User: The target is a carrier domain-containing protein from Chloroflexota: MDRTKELTNFVESELAKGRKSNIKPDDDLLSEGIIDSLGILQLVSFIEEKFNIQVDDEDVVLENFQSIASLNNFLSAK

The starting binder is a nanobody: QVQLVESGGGLVQAGGSLRLSCAASGSISRFGVMGWYRQAPGKQRELVAAISVSGITLYADSVKGRFTLSRDNAKNTVYLQMNSLKPEDTAVYYCNVIGDGEYWGQGTQVTVSS

Predicted structure:
């Protein structure tokens, strides 16, 4: 399942809102300011609705949300 | 269109408690994050707390452990329980919904006297 493409599209269109395109899987979303703490919650809501995966409070850590690749790895383990 | 109605603000002594409510009317995105921001005079508006549809919460460090945000999805309403209030919590508190669009309430004043 290609969650990387759907995650990237959402981040580019809804969180970055055109300020950043061609986000690569290893790009650091947090240190480059592409997403912030509120953006993480928007992303969680998207993941739960789109992929029908429940994200717990304990899952919301920097390591899981630092890049599209990290997030995809986290979701694959669910 | 979404309209947000805040209530529950007021004047309270330091150490006291207040509960803010924010009811949203209209269609909220299934990805909608609801929350509270605050703005004190001469300061930038800052995030206080936010909650996802499923109940995942985020709190500013300055309020963590004192404020609790909860959400009633059937009523599209969020509640901010504010305990152990301090004079530095004095601000206009704004309800917010972000999802397909971004919507703001008119704000409710919270004043904490020493």
């Amino acid at each position: 399942m290609d969650r990387t493409k759907e995650l990237t599209n959402f981040v580019e269109s809804e969180l970055a809102k055109g300020r950043k395109s061609n986000i690569k899987p290893d790009d650091d979303l947090l240190s480059e300011g592409i997403i912030d703490s509120l953006g993480i919650l928007q992303l969680v809501s998207f993941i739960e609705e789109k992929f029908n995966i429940q994200v717990d409070d304990e899952d919301v850590v920097l390591e899981n949300f630092q890049s599209i690749a990290s997030l995809n790895n986290f979701l694959s383990a669910k | 269109q979404v309209q947000l109605v805040e209530s529950g603000g007021g004047l309270v002594q330091a150490g006291g408690s207040l509960r803010l409510s924010c009811a949203a009317s209209g269609s909220i995105s299934r990805f909608g994050v609801m929350g509270w921001y605050r703005q004190a005079p001469g300061k930038q508006r800052e995030l206080v707390a936010a909650i996802s549809v499923s109940g995942i919460t985020l709190y500013a460090d300055s309020v963590k452990g004192r404020f609790t945000l909860s959400r009633d999805n059937a009523k599209n309403t969020v509640y901010l329980q504010m305990n152990s209030l301090k004079p530095e919590d004095t601000a206009v508190y704004y309800c917010n919904v972000i999802g397909d669009g971004e919507y703001w309430g008119q704000g409710t004043q919270v004043t904490v006297s020493s």

Where do they meet?

Model: The site is mostly helical, with the target's hydrophobic Leu38, Leu41 and Val44 alongside polar Gln42 and Ser45 and acidic Glu48, Glu49, Asp56 and Asp57. Numbering runs sequentially along each chain, with no antibody scheme.

In the binder's CDR1, Arg30 forms a salt bridge with target Glu49, Phe31 rests against target Ser45, Phe46 and Glu49, and Val33 meets target Leu38, Leu41 and Gln42. In CDR2, Ser54 hydrogen-bonds to target Glu48, while Ile56 and Leu58 both touch target Leu41. In CDR3, Ile98 lies against target Leu38 and Gln42.

Every structure and outcome here is a computational prediction, not a measurement.

User: What does Ile51Arg + Ile56Glu do to the nanobody?

Model: It ranks far worse than the start. In CDR2, Ile51 only grazes target Leu41, while Ile56 sits against target Leu41, Asp56 and Asp57. The mutant has no reliable pose, but a glutamate at 56 would plausibly sacrifice hydrophobic contact and repel those aspartates.

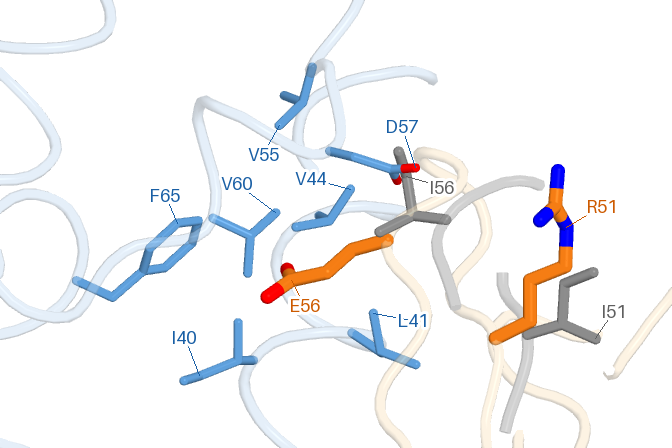
Ile56Glu + Ile51Arg overlaid on the earlier pose, with old side chains gray, new ones orange and target residues, including Leu41, Val44 and Asp57, blue. The close-ups each come from a single predicted structure, whose polar contacts are dashed; some don't hold up in repeat predictions, and the text doesn't count them.

User: And Ile56Val + Leu58Glu?

Model: The calculation strongly disfavors it. The original CDR2 side chains share target Leu41, with Leu58 also reaching target Ser37, and their replacements cannot be placed with confidence. Shortening one and charging the other probably weakens the hydrophobic cover over that target leucine.

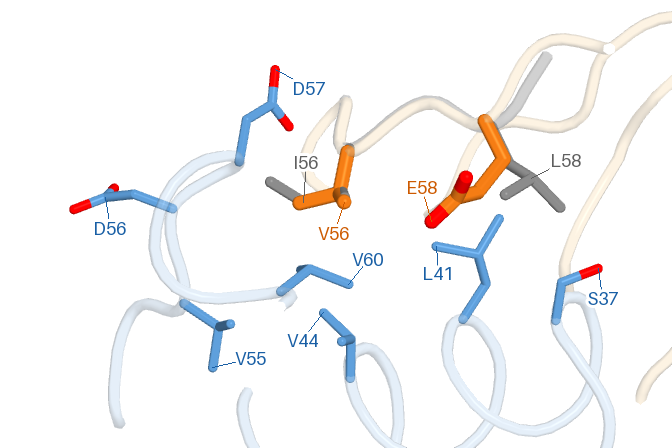
Ile56Val + Leu58Glu with target Ser37, Leu41, Asp56 and Asp57.

User: How does Phe31Asn + Ile98Asn fare?

Model: It is predicted to be harmless, ranking about level, so the start remains the current lead. Binder Asn31 keeps target Ser45 but lets go of Phe46 and Glu49, and binder Asn98 keeps target Gln42 but loses Leu38. Those extra contacts appear dispensable in this setting.

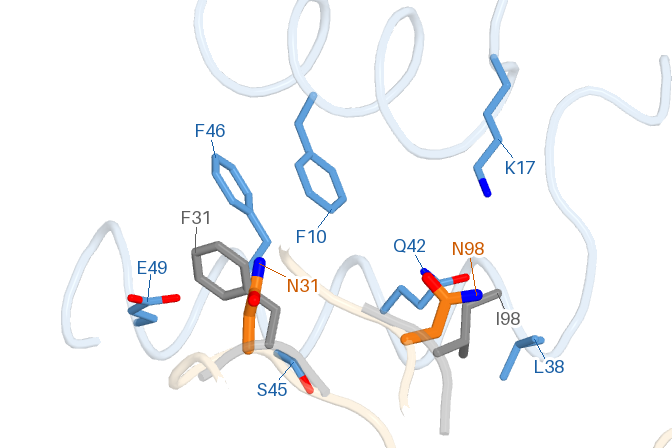
Phe31Asn + Ile98Asn with target Leu38, Gln42, Ser45, Phe46 and Glu49.

User: What about Ser29Val + Phe31Leu + Ser52Ile + Asp100Asn?

Model: This mutant ranks better and becomes the current lead. In CDR2, Ser52 hardly reaches target Leu41 and Ser45, whereas Ile52 nestles against both and against target Val44. Binder Leu58 shifts from target Leu41 to Leu38, Leu31 gives up the phenylalanine's contacts, and positions 29 and 100 make no lasting contact before or after. Better filling of the hydrophobic patch by Ile52 is the likeliest explanation, though the four mutations are not separated.

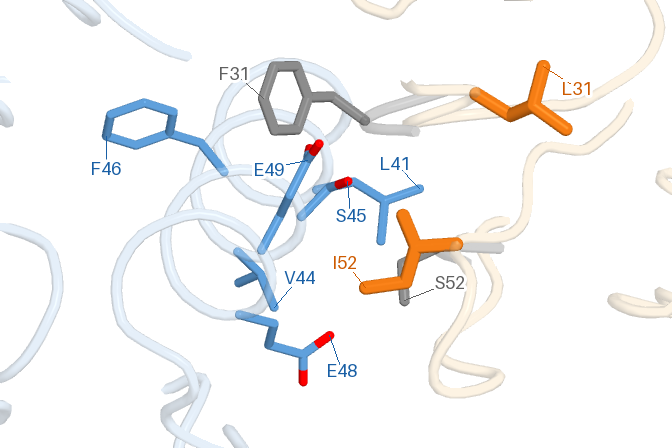
Ser52Ile and Phe31Leu with target Leu41, Val44, Ser45 and Phe46.

User: What happens with Arg30Lys + Gly32Gln, in CDR1?

Model: Computed binding goes down. The arginine's salt bridge to target Glu49 dwindles to a glancing touch with lysine. Gln32 gains a backbone hydrogen bond to target Ser45, which glycine only brushes, but binder Val33 loses target Leu41 and binder Leu58 loses target Leu38. The new bond seems not to repay those losses.

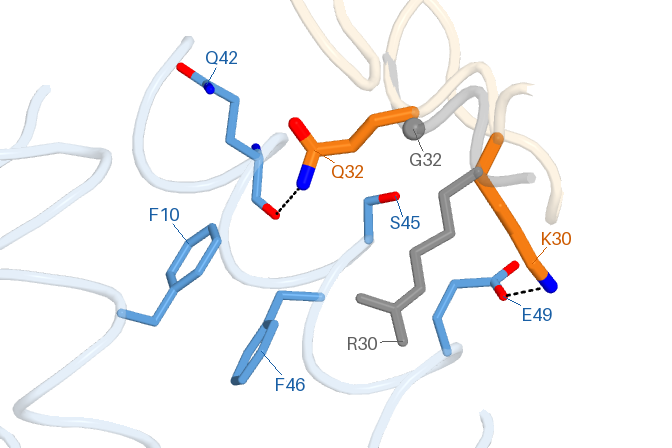
Gly32Gln + Arg30Lys with target Gln42, Ser45 and Glu49.

User: And Ile52Arg + Ser54Gly + Ile56Tyr + Leu58Gly?

Model: It ranks far lower. In the current lead, these CDR2 residues cover target Ser37, Leu38, Leu41, Val44 and Ser45 and hydrogen-bond to target Glu48. No dependable pose emerges for the mutant. Presumably the glycines strip away contacts while arginine brings charge to a nonpolar surface.

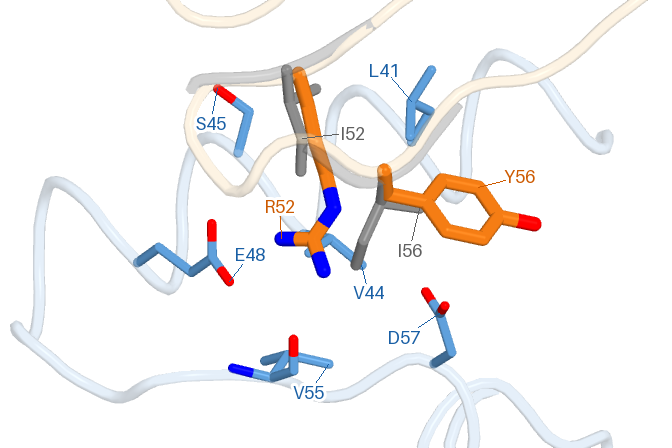
Ile56Tyr and Ile52Arg overlaid on the earlier pose, with target Leu41, Val44, Glu48 and Asp57.

User: What does Gly99Arg + Asn100Asp do in CDR3?

Model: The pair is predicted to be helpful and is carried forward. Gly99 has no stable partner, but Arg99 reaches target Glu49 and forms a salt bridge. Restoring Asp100 puts a negative charge near target Glu14, where asparagine makes no regular contact. That looks unfavorable, so the salt bridge is the more plausible source of the gain.

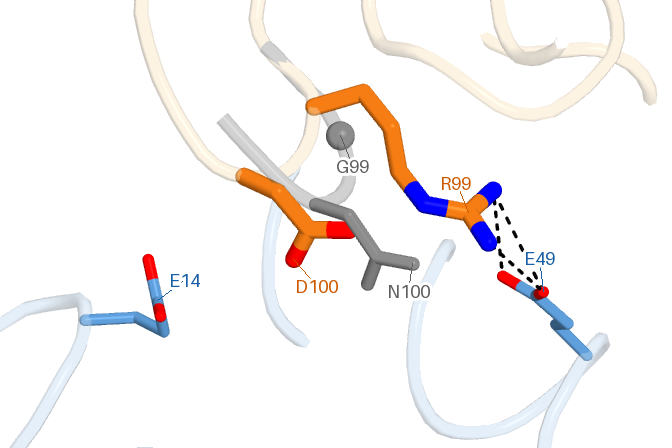
Gly99Arg + Asn100Asp with target Glu14 and Glu49.

User: How about Ile52Arg + Arg99His?

Model: Computed binding drops sharply. The mutant replaces both the isoleucine lying on target Leu41, Val44 and Ser45 and the arginine paired with target Glu49, and its own placement is uncertain. Arginine likely suits the hydrophobic patch poorly, and histidine, shorter and mostly neutral, is a weak substitute in a salt bridge.

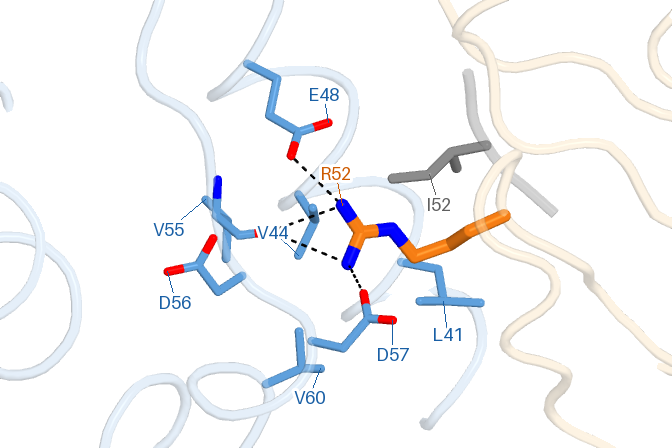
Ile52Arg with target Leu41, Val44 and Glu48.

User: And Ile52Met + Arg99Gln at the same positions?

Model: This also ranks far worse. The same contacts are at stake, and there is no trustworthy pose to show what replaces them. Methionine is hydrophobic but longer and more flexible than isoleucine, while glutamine has no charge to offer target Glu49. Shape, charge or both could be responsible.

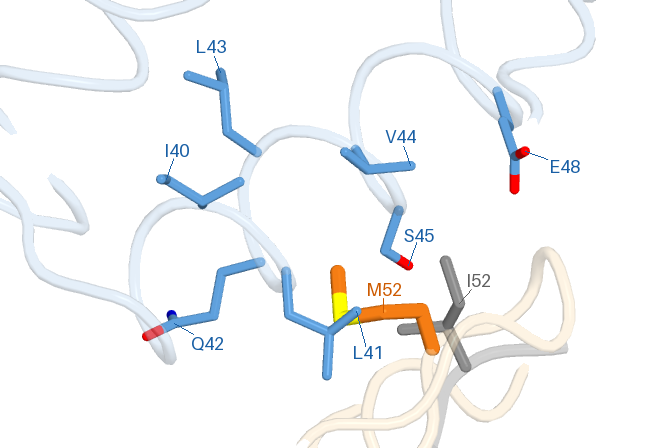
Ile52Met overlaid on the earlier pose, with target Leu41, Val44 and Ser45.

User: What comes of Leu31Tyr + Ala50Trp?

Model: It is predicted to be very harmful. In the current lead, Leu31 touches target Glu49, and Ala50 in CDR2 just reaches target Leu38 and Leu41. The mutant's contacts are unresolved, but tryptophan may be too large for the space beside those leucines. A cost from the tyrosine cannot be excluded.

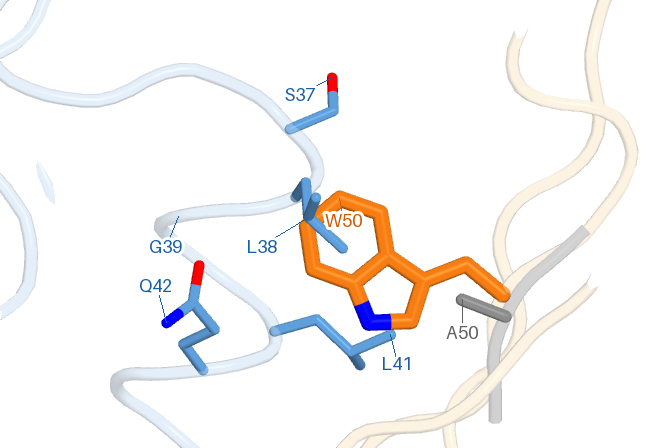
Ala50Trp overlaid on the earlier pose, with target Ser37, Leu38, Leu41 and Gln42.

User: What about Ile52Ser + Arg99Gly?

Model: Returning to these starting residues ranks lower. Ser52 retains target Leu41 but loses Val44 and Ser45, and Gly99 gives up the bridge to target Glu49. Binder Leu58 also slips off target Leu38. Binder Asp100 no longer sits near target Glu14, but any relief is apparently too small to compensate.

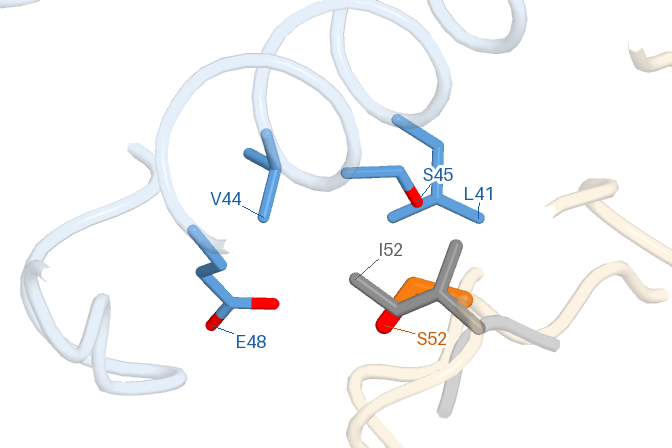
Ile52Ser with target Leu41, Val44 and Ser45.

User: How does Leu31Phe + Val53Arg compare?

Model: The calculation favors it, making it the current lead. Like leucine, Phe31 leans on target Glu49, and it adds a backbone hydrogen bond to target Ser45. Position 53 in CDR2 has no persistent contact as valine or arginine. The gain could come from the new bond or from longer-range attraction between arginine and this acidic site.

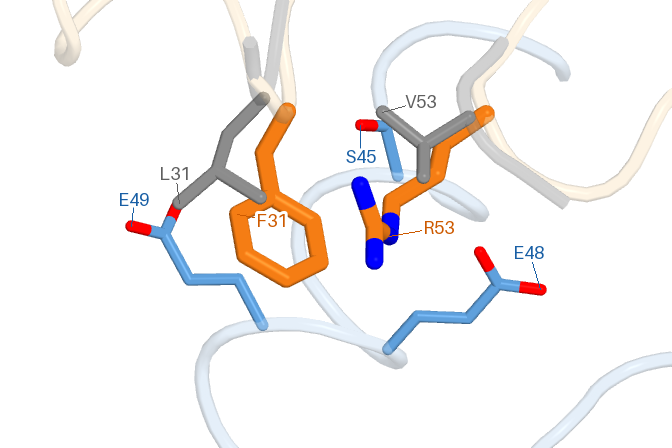
Leu31Phe + Val53Arg with target Ser45, Glu48 and Glu49.

User: And Ile52Asn + Ser54Asn + Ile56Met + Arg99Tyr?

Model: That mutant ranks far below the current lead. It alters the residues that cover target Leu41 and Val44, hydrogen-bond to target Glu48 and pair with target Glu49, and it yields no convincing pose. Polarity at 52 and lost charge at 99 are reasonable suspects, though neither is isolated.

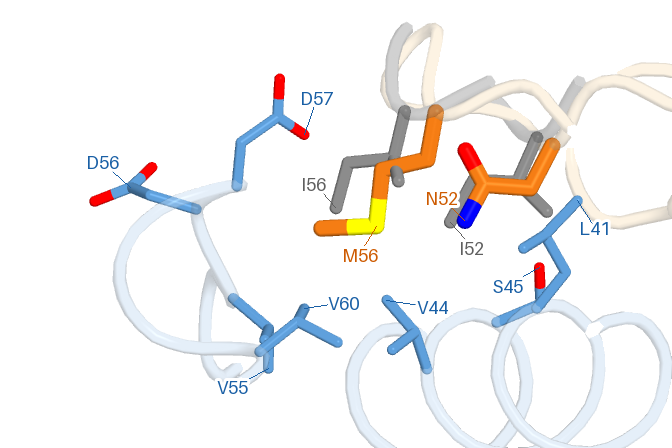
Ile56Met and Ile52Asn with target Leu41, Val44, Val55 and Asp57.

User: What does Phe31Leu + Ile98Arg + Arg99Glu + Glu102Arg give?

Model: A steep fall in computed binding. Leu31 loses its hold on target Ser45 and Glu49, and Glu99 cannot keep the salt bridge, although binder Arg30 now pairs with target Glu49. Arg98 hydrogen-bonds to target Gln42 but loses the isoleucine's contact with target Leu38. Both new arginines lie near target Lys17, which binder Glu102 only skims in the current lead, so the CDR3 charges appear mismatched to the surface.

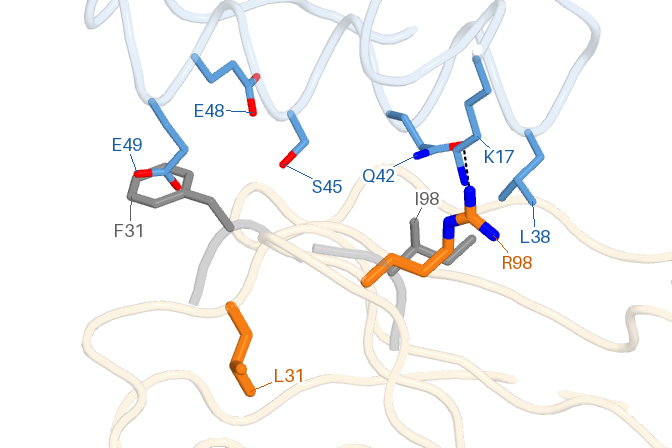
Ile98Arg and Phe31Leu with target Lys17, Leu38, Gln42, Ser45 and Glu49.

User: How about Phe31Arg + Ile56Ala + Arg99Tyr + Asp100His?

Model: It is heavily disfavored by the calculation. His100 would remove the like charge near target Glu14, but the mutant also gives up Phe31 and Arg99, both partners of target Glu49, and trims Ile56, which lightly touches target Leu41, Val44 and nearby residues. With the pose uncertain, I can only infer that the losses dominate.

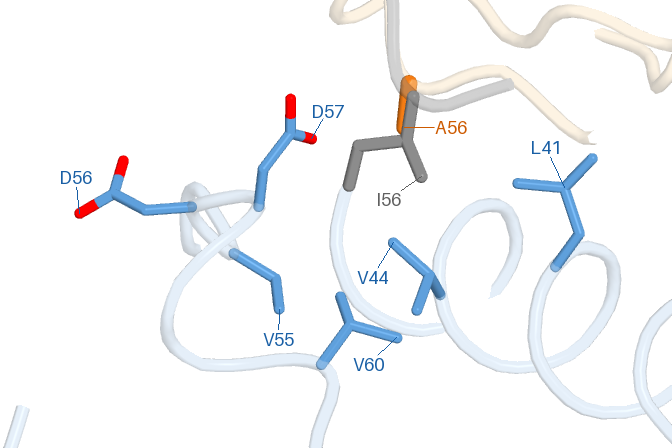
Ile56Ala with target Leu41, Val44, Val55 and Val60.

User: And Phe31Asn + Ile56Tyr + Gly101Val + Glu102Tyr?

Model: It ranks much worse, and the current lead stands. Binder Gly101 and Glu102 have little or no target contact, and Asn31 is tolerated in an earlier mutant. Tyr56 might crowd the surface around target Leu41 and Val44, or Val101 might distort CDR3, but without a credible pose the contacts do not settle the cause.

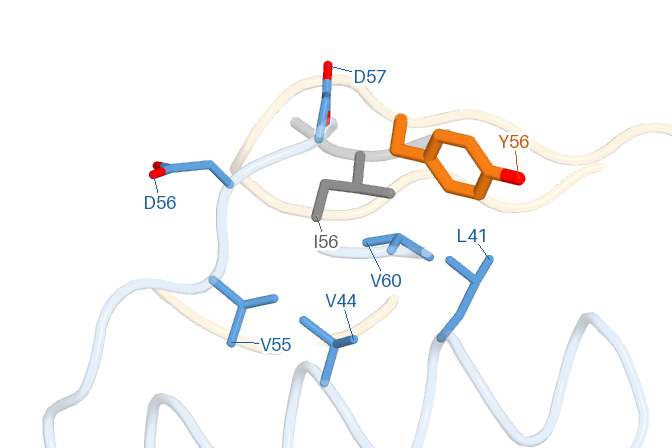
Ile56Tyr with target Leu41, Val44, Asp56 and Asp57.

User: Which design is best overall?

Model: The one carrying Ser29Val + Ser52Ile + Val53Arg + Gly99Arg relative to the start, with positions 31 and 100 back at their original residues. It ranks far better than the start and has a confidently predicted interface: QVQLVESGGGLVQAGGSLRLSCAASGSIVRFGVMGWYRQAPGKQRELVAAIIRSGITLYADSVKGRFTLSRDNAKNTVYLQMNSLKPEDTAVYYCNVIRDGEYWGQGTQVTVSS

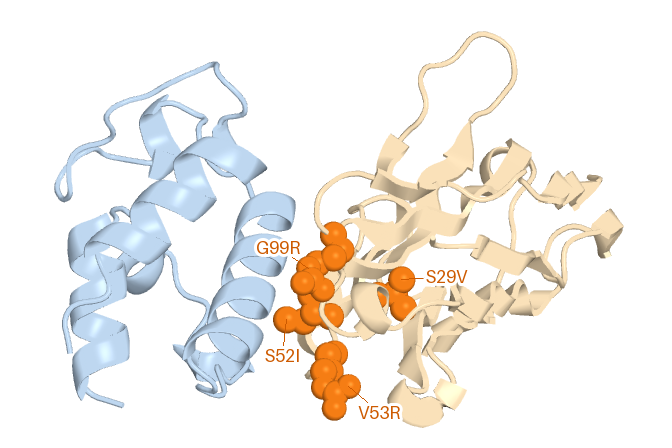
The whole final complex, with the target pale blue, the binder pale orange and side chains that differ from the start as orange spheres.

User: So what does this target want from a binder?

Model: The predictions favor a hydrophobic center built from medium-sized aliphatic side chains. Binder Ile52 covers target Leu41 and Val44, Val33 meets target Leu41 and Gln42, and Leu58 and Ile98 share target Leu38.

Around that center, they favor a positive Arg99 for target Glu49, a small hydrogen-bonding Ser54 for target Glu48, and Phe31 against target Glu49 with a backbone hydrogen bond to target Ser45. Binder positions 31 and 98 seem more forgiving, since both accept asparagine in the starting design.

They disfavor mutants that put charge at binder positions 52, 56 or 58, large rings at 50 or 56, or positive residues near target Lys17. Every mutant that replaces Ile52, Ile56 or Arg99 ranks lower. Because the mutations always come in groups, these preferences are inferences, but together they point to keeping CDR2 snug on the hydrophobic patch and an arginine within reach of target Glu49.